# Fitting an antibody Fv to a mixed charged and nonpolar surface

A site that mixes exposed charges with small hydrophobic patches poses two problems at once: a binder must cover the nonpolar surface while replacing the water it strips from polar groups. The target here, a SPOR domain-containing protein from Streptomyces, presented such a site, with glutamate-rich loops, arginine-bearing strands and a helical face containing alanine and leucine.

Target sequence: MSTLTAQMSSDGGPWRLYVVLYGESEWPTARFASGPVPTGADRREALAALGYEVVPGAEWAWIEDSQKPDDDSTPVVLIAAVDVREQEEVTA

Starting antibody Fv: VH: QVQLVQSGAEVKKPGASVKVSCKASGYNFEKYLLNWVRQAPGQGLEWMGEIIPSIGNAYYDEKFQGRVTMTRDTSISTAYMELSRLRSDDTAVYYCARDVYRKKDRETYWGQGTTVTVSS VL: DIQMTQSPSFLSASVGDRVTITCRASQSIYQALAWYQQKPEKAPKRLIYKTSTLESGVPSRFSGSGSGTEFTLTISSLQPEDFATYYCQQSGSDPKTFGQGTKLEIK

Co-folded model of the target and the binder:
């Protein structure tokens, strides 16, 4: 079972949660309506809908940056990250 | 077998609303994203939005923002798409579709489509 | 929104022909491009994702290539069952968008 990273970020609009697949140009992504930061429970359910789960014991880590990296007058960008793994097959 | 079964054809007048249902079976409805896509007669496909069924959160293409609402009832494994203030160019076949990200379940599944006709 | 433009809109070809359908994105989508096949009165079926990866069960005569803004779907030896409309779809930027379609008619 490989450990992967999921990230959640916003560019000022809706939050998006995606699983980073290095070397790939397309990552599994779930999208939230505009509004408050998705709760931990919301993120867990979104990851499940992508076929992933948070690794037991892993915690979300938040990183603050500027939209333009060397210009702290530009809007703040927040990125949350957590270790995830593929879920076992889910069937009805 | 995974199935997505949609409600029947609708004929509407401009200004009305339509609500299309999509009943899922053969898989865990709450554990997969569901998308809505439409296709006008003789034209291509247009993505409308997605819903996370377990929490009911939906994200819409900006073109439909303010006119579309995507919901679900998890107790009957059914998703809904409602489009309001209909106009003639909303005439299309509307599809629900399930995305797949799991290694062992890579097929995409689409509903049979629901024809919505908007005419005077 | 990223506009996806397909060419040609219509293509008429004979069994055994090699056909190529082109899809252009209005800005780079890297390789986040899928191809769908839709037969009359049926929902679309995904054939290819990530530009060139075939879905399970799709005949090897189908192939995809490209990157950035230019992408192609190729059918190396056209079969009668390939009569359909083909669509590209980008998923590199929100919202996901489709090309307008290419109707492939078999003579």

Binder residues are marked HC (heavy chain) or LC (light chain) and numbered sequentially along each chain, not by an antibody scheme. None of these binders was made or assayed; all structures and binding effects were predicted.

## HC L to D at position 33

Mutating L to D at HC position 33 was predicted to weaken binding greatly relative to the starting design. The leucine had rested against target A30, A49 and L50, and the mutant could not be placed reliably. Burying a carboxylate among these nonpolar side chains probably cost hydration without supplying a partner. The starting design remained the current lead.

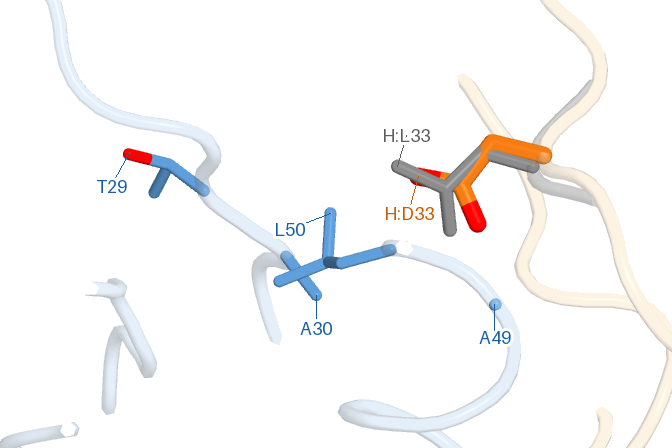
HC L to D at position 33, overlaid on the earlier pose, with the old side chain gray, the new one orange and target A30, A49 and L50 blue. In every panel, a dashed line is a polar contact in that particular model; only those that persist from model to model count as bonds in the text.

## HC I to V at position 52

Computed binding went down with I to V at HC position 52, and the mutation was dropped. Isoleucine had reached both target F32 and A46, whereas valine, one carbon smaller, reached only A46. Nearby, HC N57 shifted its hydrogen bond from the backbone of target A33 to that of R31. Poorer coverage of the phenylalanine was a likely cause.

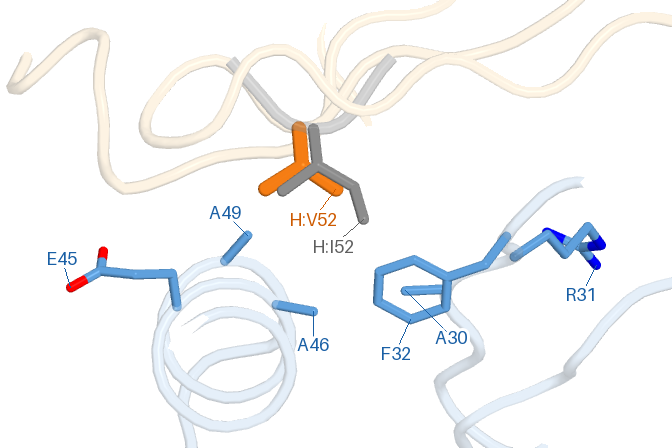
HC I to V at position 52, beside target F32 and A46.

## HC N to W at 28, K to W at 31, E to Y at 50 and Y to Q at 59

Together, these four mutations were predicted to destabilize the complex severely, and none was kept. HC E50 had formed a salt bridge with target R31 and a hydrogen bond to its backbone, while HC Y59 lay against target P14, R31 and F32. HC N28 and K31 had only grazed the target. Disruption around the arginine was plausible, but no dependable pose emerged and no single mutation could be blamed.

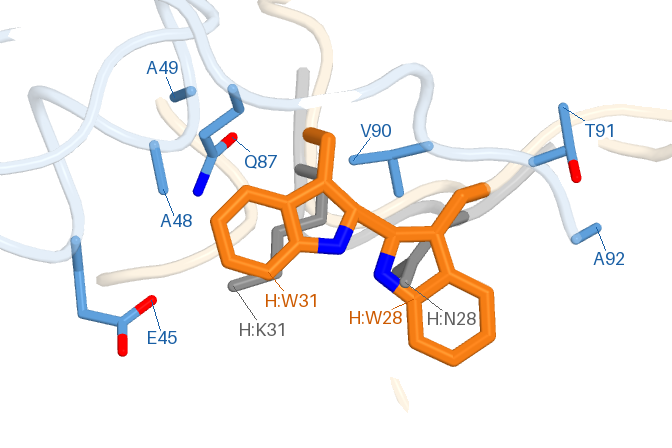
HC N to W at position 28 and K to W at position 31, overlaid on the earlier pose near target E45, A49 and V90.

## HC E to L at 50, I to Q at 55, Y to I at 101 and K to H at 104

The modelled interaction became much weaker with this combination, leaving the current lead unchanged. It removed the charge that paired HC E50 with target R31. It also altered HC I55, which had touched target D42 and E45, HC Y101, which had covered target P28 and L50, and the peripheral HC K104. The bound geometry was uncertain, and the four effects could not be separated.

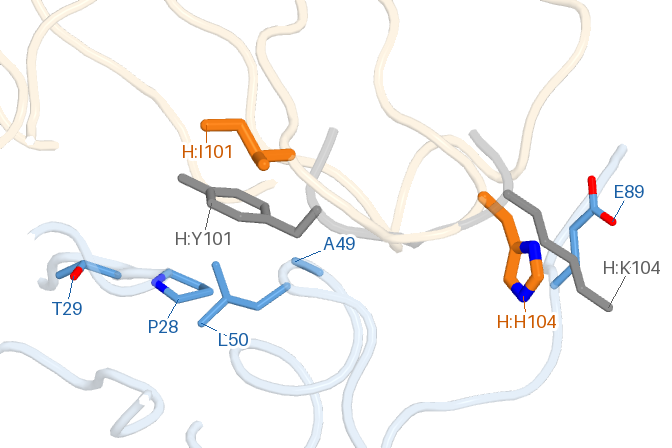
HC Y to I at position 101 and K to H at position 104, overlaid on the earlier pose near target P28, L50 and E89.

## HC Y to L at 59 and R to Y at 102; LC A to R at 32 and D to L at 94

Computed binding fell sharply for this design, which was set aside. LC D94 had paired with target R16 and R31, and HC R102 had hydrogen-bonded to target Q87 and the A48 backbone. Losing these polar groups, removing the HC Y59 ring or crowding target S25 with LC R32 could each have contributed; no trustworthy structure distinguished them.

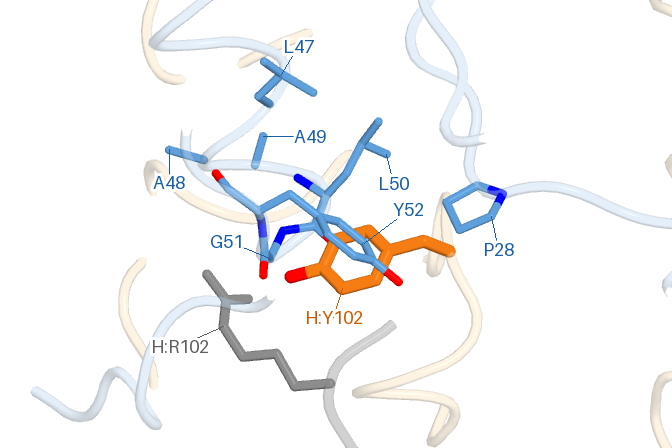
HC R to Y at position 102, overlaid on the earlier pose near target A48, L50 and G51.

## LC D to Y at position 94

On its own, D to Y at LC position 94 was predicted to weaken binding drastically and was not retained. The aspartate had made salt bridges to target R16 and R31, which a neutral ring could not reproduce, and the mutant had no well-defined binding mode. As with the earlier leucine, the result suggested that these arginines needed a compact counter-charge.

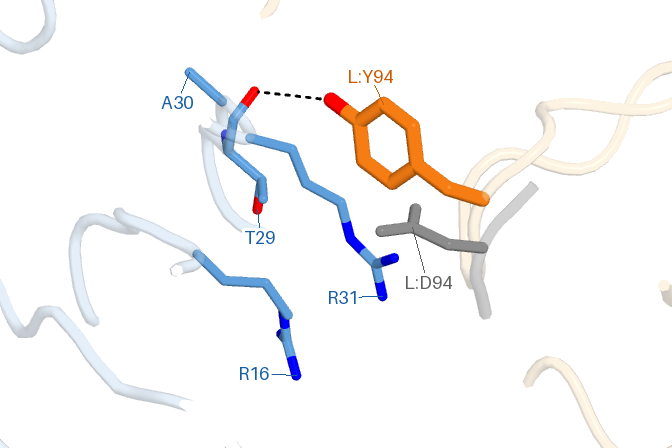
LC D to Y at position 94, beside target R16 and R31.

## HC N to Y at position 28

With N to Y at HC position 28, computed binding stayed about level and the current lead stood. Asparagine had merely brushed target V90. Tyrosine lay along target V90, T91 and A92 and hydrogen-bonded to the T91 backbone. These added contacts brought no evident benefit, perhaps because they involved a chain end that was costly to immobilize.

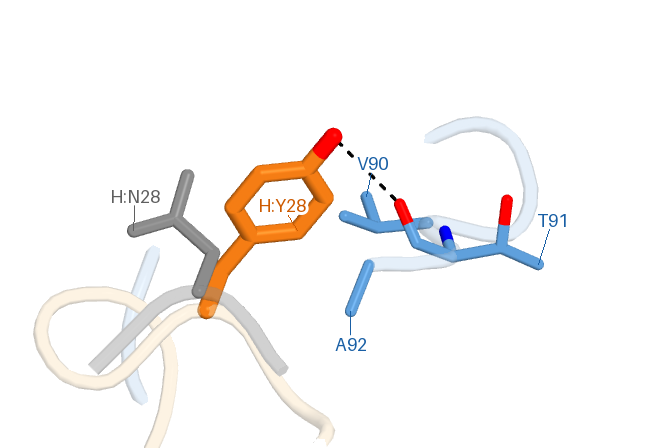
HC N to Y at position 28, beside target V90, T91 and A92.

## HC G to V at position 26

Changing G to V at HC position 26 left the modelled interaction essentially unchanged, so glycine stayed. Both residues only skimmed target A92, and the extra nonpolar bulk apparently found little to cover.

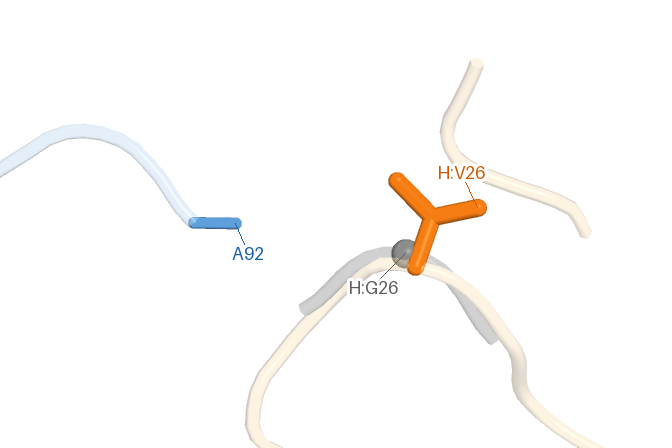
HC G to V at position 26, near target A92.

## HC N to S at position 57

The mutation of N to S at HC position 57 was predicted to strengthen binding greatly, and this design became the current lead. Serine kept the hydrogen bond to the target A33 backbone but gave up contact with target F32, which HC I55 now met instead. The smaller side chain may have let a more hydrophobic neighbor settle against the ring.

Farther away, target L50 exchanged HC L33 for HC R102, which left target G51, and HC K103 reached target L21. The benefit may therefore have involved a broader adjustment of the interface.

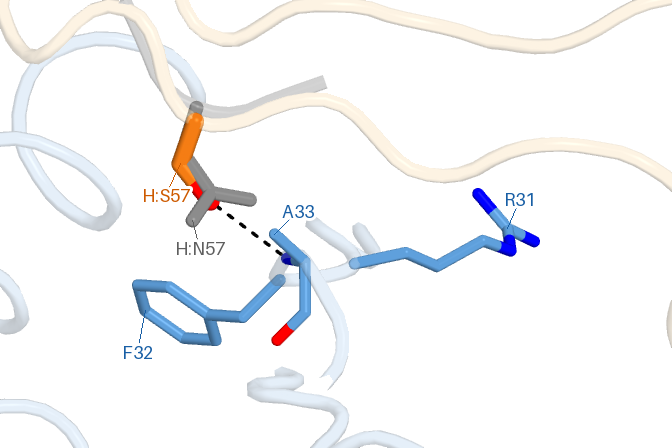
HC N to S at position 57, beside target R31, F32 and A33.

## HC S to R at 54 and R to L at 102; LC A to N at 32 and K to Q at 96

Against the new lead, these mutations sent computed binding far down and were discarded. HC S54 had hydrogen-bonded to target E45, and HC R102 to the backbone of target A48 and L50, something a leucine side chain cannot do. LC A32 had made only marginal contact. Removing the LC K96 charge might have eased repulsion from target R31, but any relief was hidden in a design with no reliable pose.

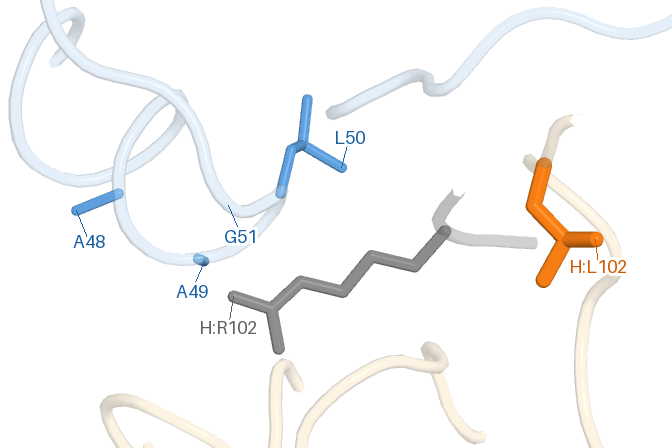
HC R to L at position 102, beside target A48, A49, L50 and G51.

## HC N to D at 28 and K to G at 104; LC Y to G at 30 and Q to T at 31

The modelled interaction got stronger with these four mutations, and all were carried forward as the current lead. Where glutamine had scarcely met target S25, LC T31 hydrogen-bonded to it through both backbone and side chain, although LC G30 lost the tyrosine's packing there. HC G104 gave up a salt bridge to target E86, while HC K103 moved from target L21 onto Y52 and E86. HC D28 made no lasting contact. The new hydrogen bonds offered a reasonable explanation, but no mutation was examined alone.

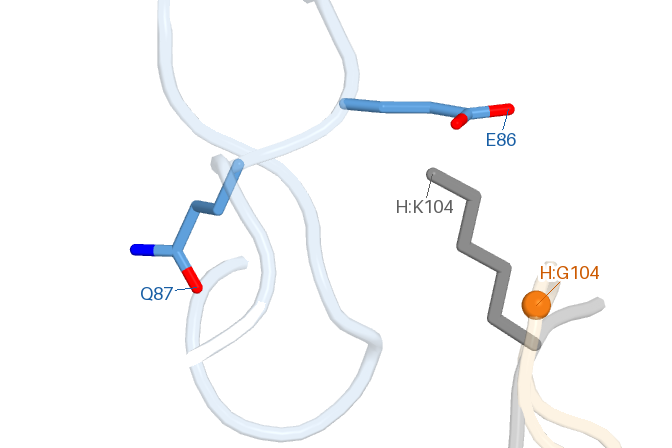
HC K to G at position 104, near target E86 and Q87.

## HC L to I at 33, E to P at 50 and R to S at 102; LC S to I at 91

This set was predicted to destabilize the complex heavily and was not adopted. It removed side chains that had hydrogen-bonded in three places: HC E50 to target R31, HC R102 to the target A49 backbone, and LC S91 to target E26. It also reshaped HC L33 beside target A30 and A49. Proline may additionally have distorted the binder's backbone, though no credible complex was available to show this.

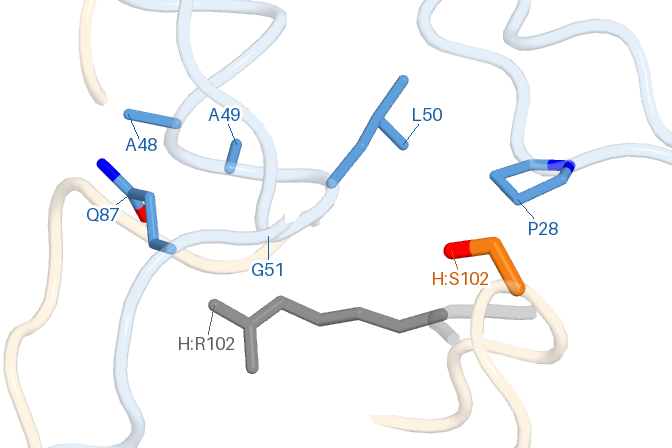
HC R to S at position 102, overlaid on the earlier pose near target A49, L50 and G51.

## HC Y to M at position 59

Computed binding dropped steeply after Y to M at HC position 59, so tyrosine was kept. Its ring had lain against target P14 and R31, whereas the mutant's placement was uncertain. A flat, rigid ring probably suited proline and arginine better than a flexible chain did, consistent with the earlier combinations containing glutamine or leucine here.

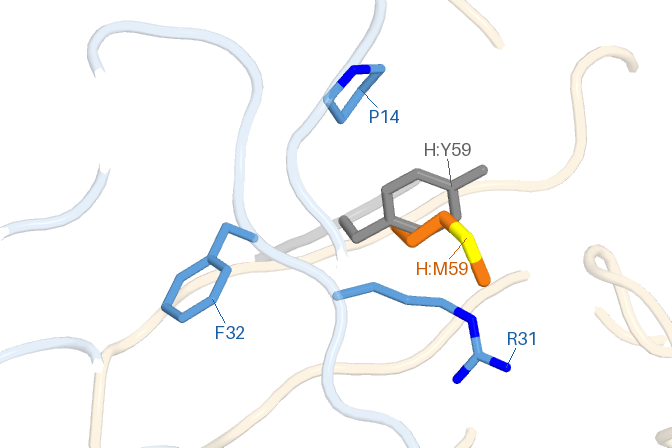
HC Y to M at position 59, overlaid on the earlier pose near target P14, R31 and F32.

## HC R to K at position 102

Exchanging R to K at HC position 102 made little difference to computed binding, and the current lead kept its arginine. Lysine lost the hydrogen bond to the target A49 backbone but lay along A49, L50 and G51, while HC Y101 lost contact with target E26. A long, positively charged side chain seemed sufficient without that particular bond.

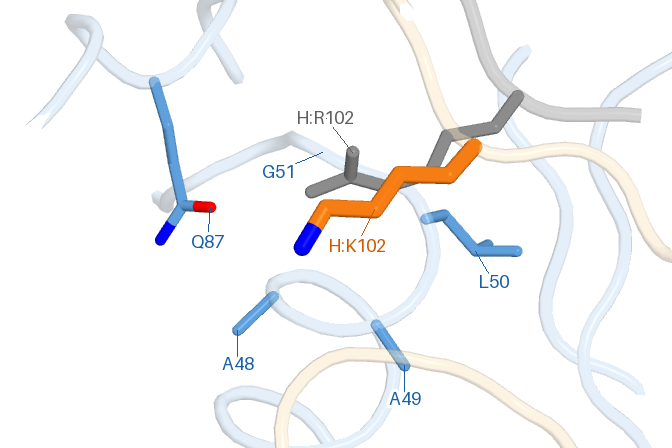
HC R to K at position 102, beside target A49, L50 and G51.

## HC E to R at 50, S to R at 57, A to L at 58 and R to S at 102

A far weaker modelled interaction followed these mutations, and the current lead was retained. HC R50 put a positive charge where glutamate had paired with target R31, inviting repulsion. HC R57 and L58 added bulk near target F32 and A33, while HC S102 shortened a side chain that had covered target L50 and G51. Without a dependable pose, each remained only a possible cause.

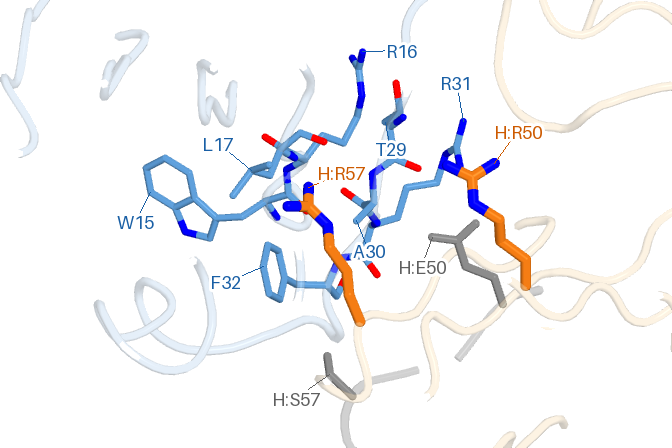
HC E to R at position 50 and S to R at position 57, overlaid on the earlier pose near target R16, R31 and F32.

## The resulting design and the preferences of the site

The best design overall carried HC D28, S57 and G104 with LC G30 and T31, and was predicted to bind far more strongly than the starting Fv.

Final sequence: VH: QVQLVQSGAEVKKPGASVKVSCKASGYDFEKYLLNWVRQAPGQGLEWMGEIIPSIGSAYYDEKFQGRVTMTRDTSISTAYMELSRLRSDDTAVYYCARDVYRKGDRETYWGQGTTVTVSS VL: DIQMTQSPSFLSASVGDRVTITCRASQSIGTALAWYQQKPEKAPKRLIYKTSTLESGVPSRFSGSGSGTEFTLTISSLQPEDFATYYCQQSGSDPKTFGQGTKLEIK

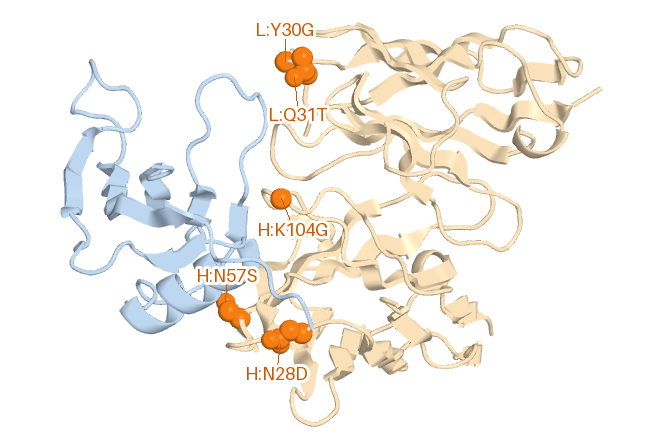
The final complex, with the target pale blue, the binder pale orange and side chains that differ from the start as orange spheres.

The predictions favored surrounding target R31 with an acid at LC 94 and an aromatic ring at HC 59. An acid at HC 50 probably belonged to this group, although it was only mutated in combinations. Over the nonpolar patch of target A30, F32, A46 and A49, they favored leucine at HC 33 and isoleucine at HC 52, with a small hydrogen-bonding serine at HC 57 beside HC I55.

At HC 102, either arginine or lysine served, and threonine at LC 31 was a plausible partner for target S25. Added bulk at HC 26 or 28 offered no computed gain. The changes the predictions argued against were charging or trimming the hydrophobic contacts, removing the HC Y59 ring, and neutralizing or reversing the acids facing the target's arginines.